Mutating a minibinder against a NUDIX hydrolase

The target is a NUDIX hydrolase from Actinomycetes, or possibly one domain of it: MEVRFLRAEPAMAYPKGRLLAVRGGRLHVLAPDGWDPVGGPRPEGARPITRTEAEEWCRYEGVDPEVLNTVPGPA

The starting design is a 77-residue minibinder: NPNAPATPEEAAADRREFRAEFSGYDLRELRLIAYHNRKTLEEWARYGAPGKSKRQQRKQARYYRVLKEYIRMVEAQ

Structure prediction before any mutation:
Amino acid sequence: MEVRFLRAEPAMAYPKGRLLAVRGGRLHVLAPDGWDPVGGPRPEGARPITRTEAEEWCRYEGVDPEVLNTVPGPA
Amino acid sequence: NPNAPATPEEAAADRREFRAEFSGYDLRELRLIAYHNRKTLEEWARYGAPGKSKRQQRKQARYYRVLKEYIRMVEAQ
């Protein structure tokens, strides 16, 4: 099942933006303890990014890029 | 002036705006926002804030302070 990554634009809530992922038609946000289903207000203005860009974001934020392989599936 | 401190009226307006935003988040999301704000402010204090004026940095710090107050209020309920 394919995973698509997005980055939300920087805002006061997330000054460096947020990393998001879509898998199985479900949107997830990267949190300190893994991927959370989107709860609360939806982030504005998420744009698609490549896996390589997501890896760069992880390194910039000090996050292990292996998390990109852990986006929950629909089952 | 991008380097001037906020006036009391500007600070009060910001506080109202921030609290209105926070009321739209559940507690888990509020804590996540606080985590990211803390990390960013720590980075700015240690390494500087490229592309951010002093006014912008103070507004971000005020956002984080109001956020922490809001979270404490929610947790007390």

All the structures and binding outcomes described here come from computational prediction, not from measurement.

What happens in the first trial, when the binder's second helix takes N37V, T40D and E43Y? Predicted affinity falls sharply. In the starting design, N37 hydrogen bonds to the backbone of target M12 and A13, T40 rests against target P15, and E43 forms a salt bridge with target K16. The variant cannot be placed reliably on the target. Valine's side chain cannot make hydrogen bonds and tyrosine lacks glutamate's charge, so several losses may add up. The starting design remains the template, the best design so far and the base for the next trial.

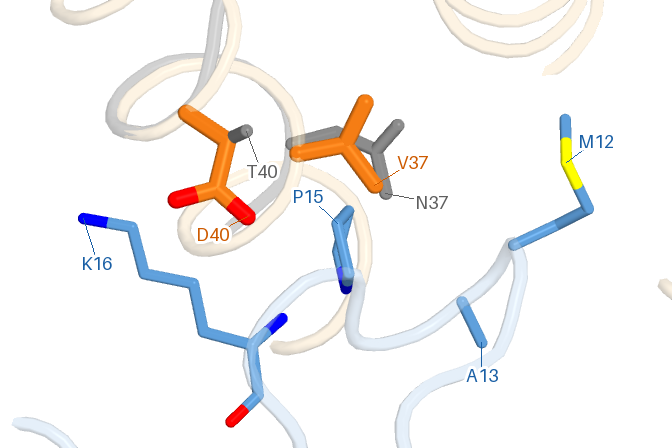
T40D and N37V, laid onto the earlier pose near target M12, A13, P15 and K16, with old side chains gray, new ones orange and target residues blue. Throughout, dashed lines are the polar contacts of just the one model drawn; the text goes by what most predictions agree on, which may be fewer bonds.

How does N37Y fare alongside Q60H in the third helix? Predicted affinity is far lower, and no dependable pose emerges. In the template, binder Q60 hydrogen bonds to the backbone of target M12 and lies against M12 and P15. Both mutations put rings where amides meet the target's main chain, and rings may be unable to match that geometry.

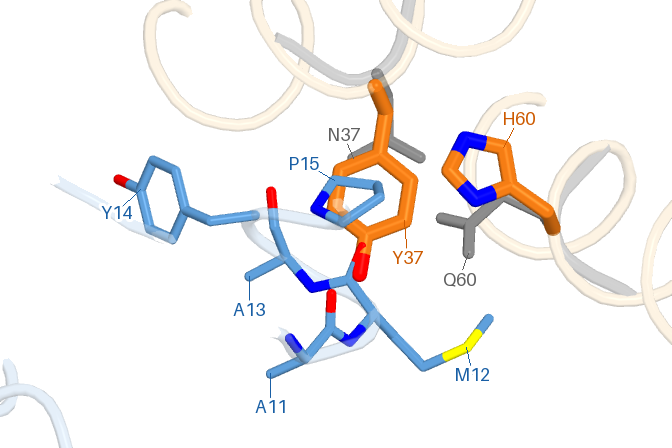
N37Y and Q60H, laid onto the earlier pose beside target residues A11 through P15.

What about Y35F, N37W and Y63D together? Again predicted affinity falls steeply, and the binding position is uncertain. The template's Y35 leans on target P32, while its Y63, on the third helix, covers target M12 and A13 and hydrogen bonds to the A13 backbone. Aspartate probably cannot replace that aromatic surface, and tryptophan may crowd the same target loop, but their effects cannot be separated.

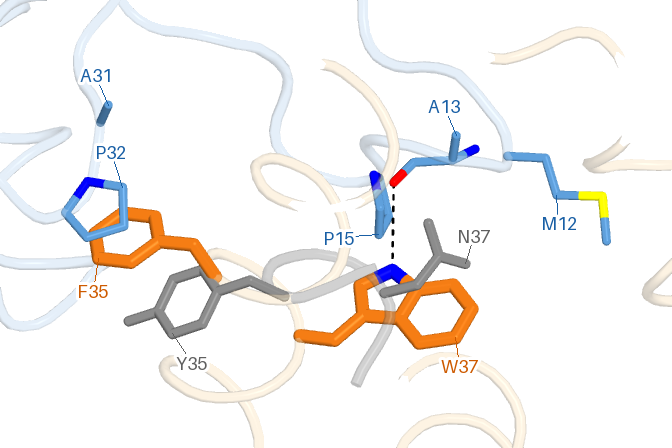
N37W and Y35F with target M12, A13, P15, A31 and P32.

Does it matter if G24S, at the end of the first helix, is paired with T40I? Predicted affinity is about the same, so the template stays. Binder position 24 makes no lasting target contact as glycine or serine. I40 keeps the contact with target P15 and also reaches K16, and binder R28 gains a salt bridge to target D36. These additions bring no clear benefit.

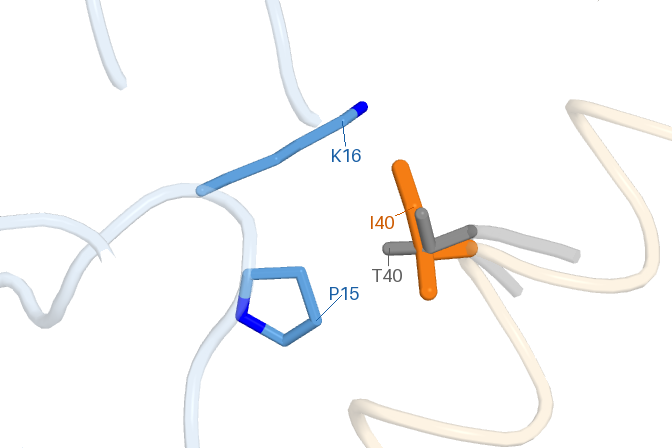
T40I beside target P15 and K16.

And if the binder takes G24M with R28K, early in the second helix? Predicted affinity holds roughly steady, and neither mutation is kept. M24 finds no stable partner. Where R28 only grazes target D36, K28 settles against it in a salt bridge, and binder L32 picks up target V29. Here too, new contacts alone do not make a better design.

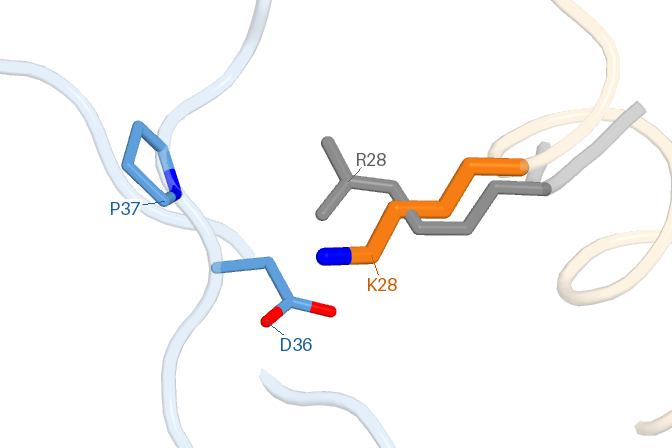
R28K beside target D36 and P37.

What comes of combining N37L with K59F in the third helix? Predicted affinity falls, and the variant has no trustworthy pose. Binder K59 only brushes target M12, whereas N37 bonds to the backbone there. Leucine is close to asparagine in size but nonpolar, which suggests that this site needs the amide, although K59F may share the blame.

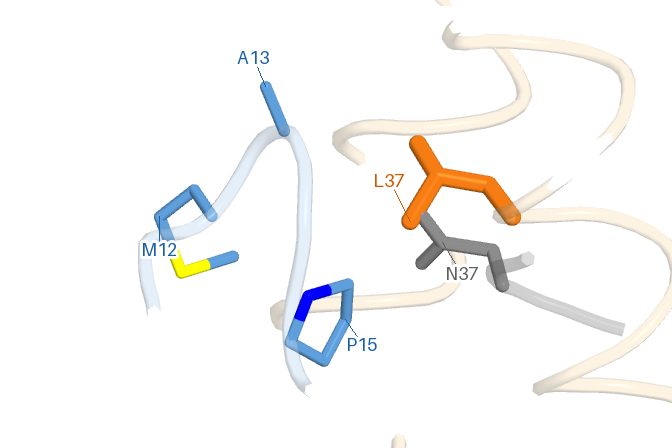
N37L with target M12, A13 and P15.

What does H36Y do on its own, in the middle of the second helix? Predicted affinity rises, and this variant becomes the template. Like histidine, tyrosine lies against target Y14, but it also hydrogen bonds to the backbone of target L30. Binder L32 gains contact with target V29 as well. The longer aromatic side chain seems to keep the packing while bringing a polar group within reach of a target strand.

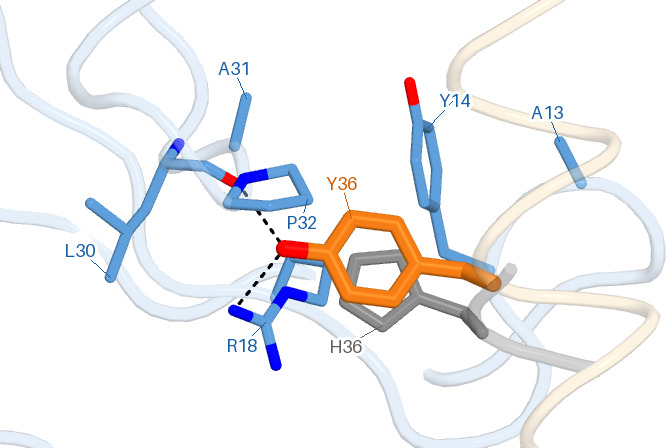
H36Y among target Y14, R18, L30 and P32.

How does the new template respond to Y36N, E43D and Q60R? Predicted affinity is lower. Binder D43 preserves the salt bridge to target K16, and R60 retains glutamine's contacts with target M12 and P15. N36 still touches target Y14 but loses the bond to target L30. Its shorter reach is a plausible cause, though the trial does not isolate it.

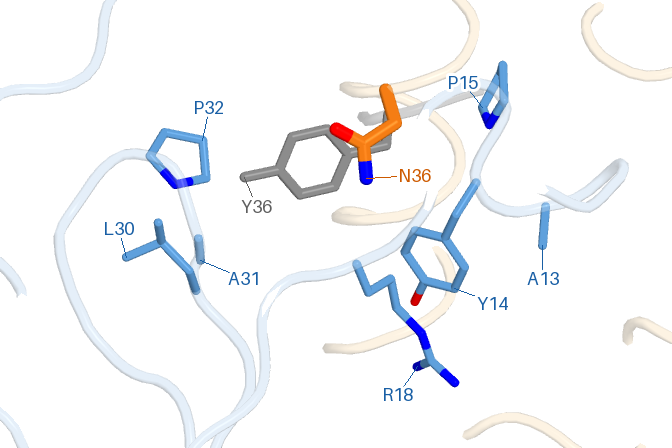
Y36N among target Y14, P15, R18 and L30.

What is the effect of I33V, which trims a carbon from a second-helix side chain? Predicted affinity is essentially unchanged, and the template keeps isoleucine. Both residues sit against target A13 and Y14, so the smaller hydrophobic group apparently covers enough of this patch.

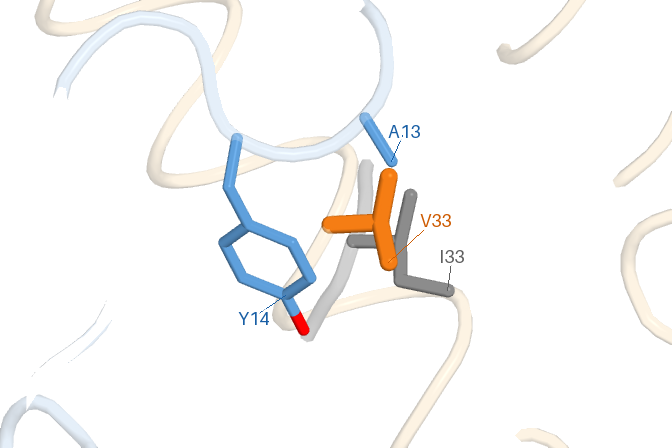
I33V beside target A13 and Y14.

Where do L32I and E43R, both on the second helix, take the design? Predicted affinity is higher, and both are carried forward. Binder L32 touches target Y14, V29 and A31, while I32 touches Y14 and P32. Reversing the charge at binder position 43 trades the salt bridge with target K16 for one with target E61, plus a hydrogen bond to the backbone of target Y60. Either mutation could account for the gain, which comes despite binder Q60 losing contact with target P15.

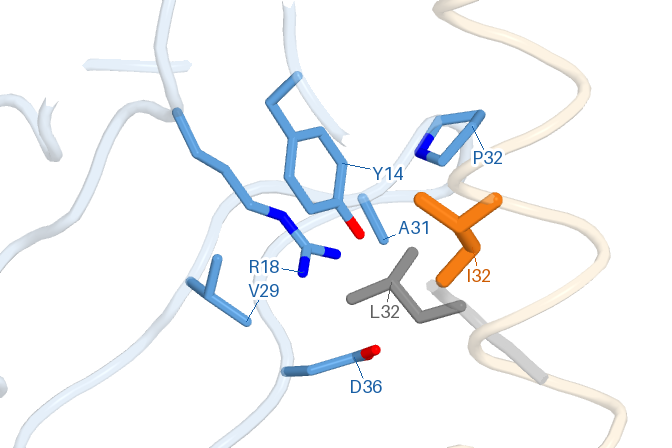
L32I with target Y14, V29, A31 and P32.

What follows from E21W in the first helix, with E29Q and K39L in the second? Predicted affinity falls a long way, leaving no reliable pose. In the template, E21 hardly reaches target A13, E29 hydrogen bonds to target Y14 and pairs with the charge of target R18, and K39 bonds to the backbone of target E61. Losing these polar interactions could be costly, as could the bulk of tryptophan.

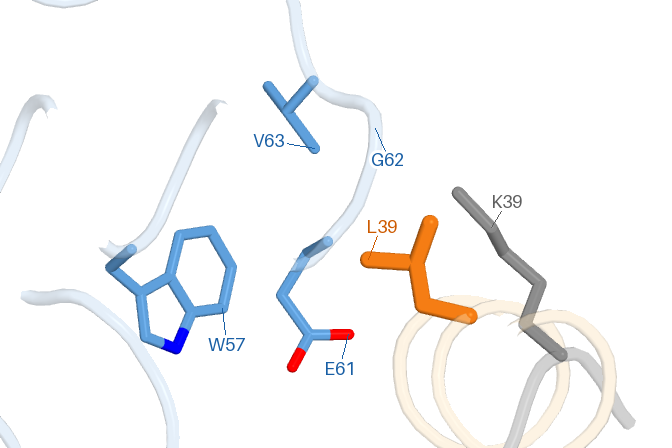
K39L near target W57, E61, G62 and V63.

How do G24L, I33M and K39E work together in the binder? Predicted affinity rises, and all three enter the template. L24 now meets target P41, binder Y25 settles onto target G40 and P41, and binder D26 makes a backbone-to-backbone hydrogen bond with target G39. M33 stays against target A13 and Y14, while E39 gives up the bond to target E61 and only skims K16. Binder I32, Y36 and R43 lose contacts with target P32, W57 and Y60, respectively. Engaging the target's G39 to P41 loop may outweigh these losses, but no single mutation can be credited.

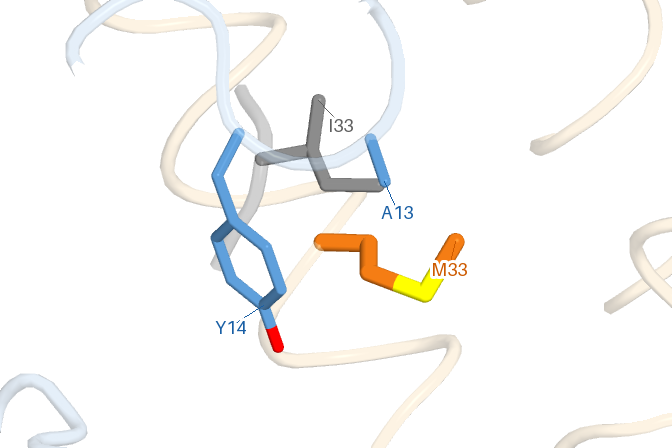
I33M beside target A13 and Y14.

What if I32N is combined with Q60M? Predicted affinity is much lower. In the current template, I32 nestles against target Y14, A31 and D36, and Q60 touches target M12 and P15 while bonding to the M12 backbone. In the variant, N32 bonds to the backbone of target G24, and M60 lies on target G39 and G40. Such different partners suggest that the binder has moved, perhaps for want of the hydrophobic contact, the amide or both.

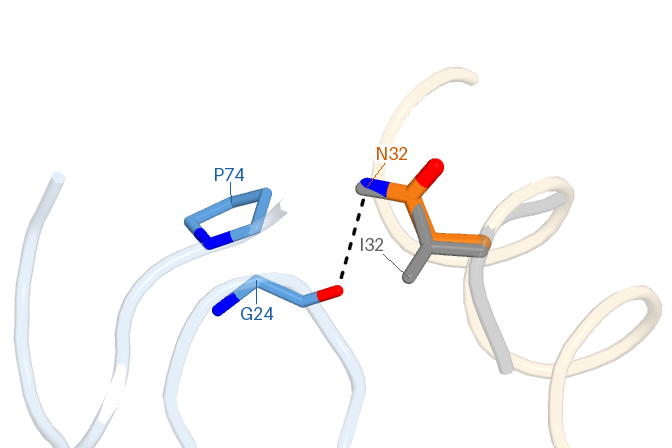
I32N near target G24 and P74, with the old binder laid onto the new pose.

What does D26P do in the loop between the binder's first two helices? Predicted affinity is higher, so proline joins the template. Having no backbone NH, P26 rests on target G39 without the earlier hydrogen bond. Binder R28 gains a bond to the backbone of target P37, E29 lets go of target Y14 and meets V38, and T40 reaches target K16. Proline restricts the backbone, and may hold this turn in a shape that suits its neighbors.

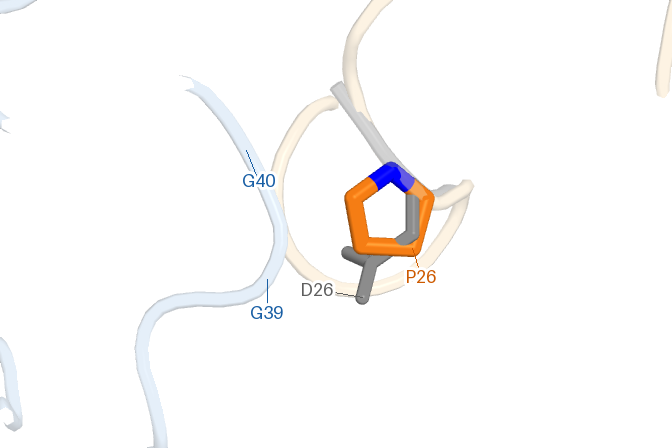
D26P beside target G39 and G40.

How does the binder handle Y25Q in that loop together with Y36F? Predicted affinity falls heavily. The pose shifts, and Q25 loses tyrosine's hold on target G40 and P41. Binder L24, P26 and R28 also lose their packing against target P41, G39 and D36. F36 still touches target Y14 and P32, but lacks the hydroxyl of Y36, which in this template hydrogen bonds to target R18. New salt bridges from binder R28 and E29 to target D33 and R18 apparently do not compensate.

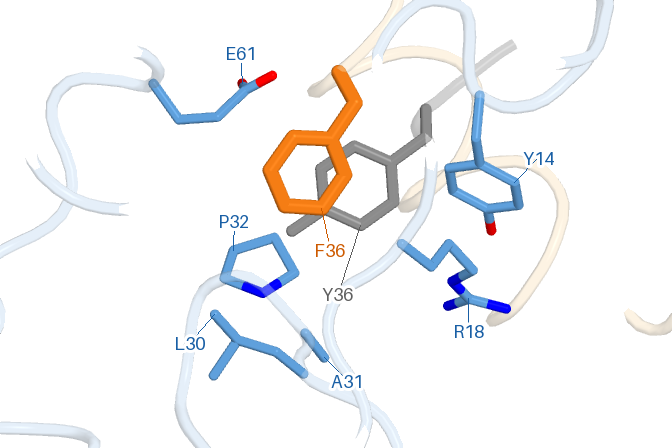
Y36F among target Y14, R18, L30 and P32.

What is the result of R28N, Y36M and Y63S? Predicted affinity is far lower, with no well-defined pose. The template's R28 forms a salt bridge with target D36 and bonds to the P37 backbone, its Y36 fits against target Y14, R18 and P32, and its Y63 covers target M12 and A13. Removing the charge and both rings probably weakens several parts of the interface at once.

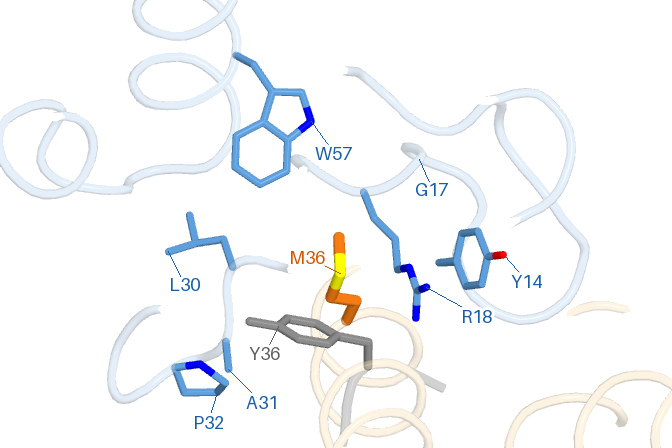
Y36M with target Y14, R18, P32 and W57.

And E21H, E29Q and Y36Q? Predicted affinity falls sharply. Binder H21 has no persistent contact. E29 had touched target V38 and bonded to the G39 and G40 backbone, whereas Q29 bonds to target Y14 and the P37 backbone. Q36 keeps target Y14 but exchanges R18 and P32 for K16. Binder R28, T40 and Q60 lose contacts too. The glutamines find hydrogen bond partners, but seemingly at the expense of a better overall fit.

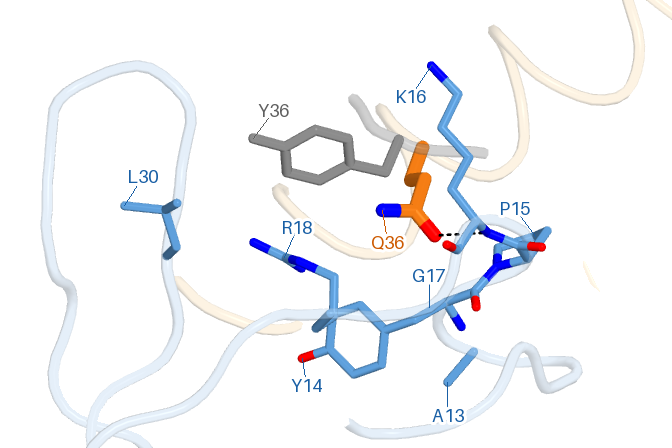
Y36Q among target Y14, K16, R18 and L30.

What does Y25T do alone in the binder's loop? Predicted affinity is much lower, and the template stands. Threonine fails to keep the contact with target G40 and P41, and binder L24, P26 and R28 lose their packing, while R28 and E29 find the same alternative partners as in the Y25Q trial. Here a single mutation is enough. A broad ring can lie flat on glycine and proline, so Y25 likely anchors this whole end of the interface.

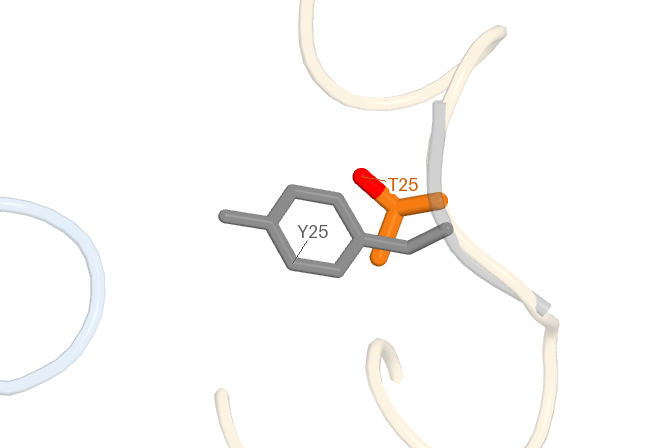
Y25T, with the old binder laid onto the new pose and no target residue close enough to be drawn.

The best design overall is the template that emerges from the D26P trial. It carries G24L, D26P, L32I, I33M, H36Y, K39E and E43R, its interface is modelled with confidence, and its predicted affinity is far higher than that of the starting design.

Its sequence is: NPNAPATPEEAAADRREFRAEFSLYPLRELRIMAYYNRETLERWARYGAPGKSKRQQRKQARYYRVLKEYIRMVEAQ

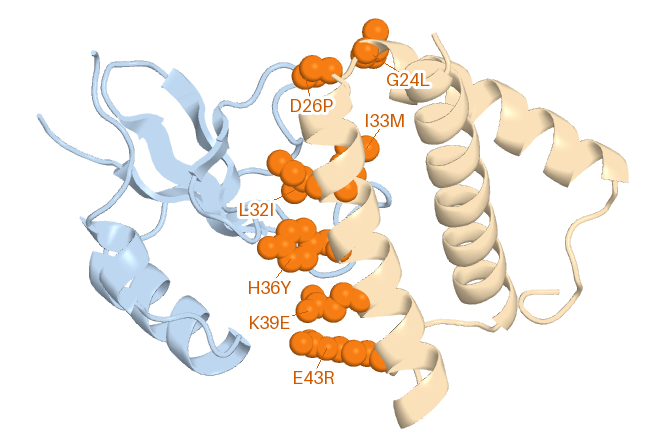
The whole final complex, with the target pale blue, the binder pale orange and side chains that differ from the start as orange spheres.

So what does this target want from a binder? Along the target's M12 to K16 loop, the predictions favor the amides of binder N37 and Q60, which bond to the backbone, surrounded by packing from I32, M33, T40 and Y63. Every variant that replaces N37 or Q60 has lower predicted affinity, though each also carries other mutations. Binder position 33 accepts several hydrophobic side chains. The preferred charge at binder position 43 is less clear, since R43 ends up near the like charge of target K16.

At binder position 36, the predictions favor tyrosine, with a ring for target Y14 and P32 and a hydroxyl that can reach target L30 or R18. Along target D36 to P41, they favor the aromatic binder Y25 flanked by L24 and P26, a positive residue at 28 facing target D36, and glutamate at 29 bonding to the target's glycine backbone. They argue against shrinking binder Y25 or Y36 to smaller polar residues, against hydrophobic or bulky replacements for N37, and against giving up close packing for new salt bridges.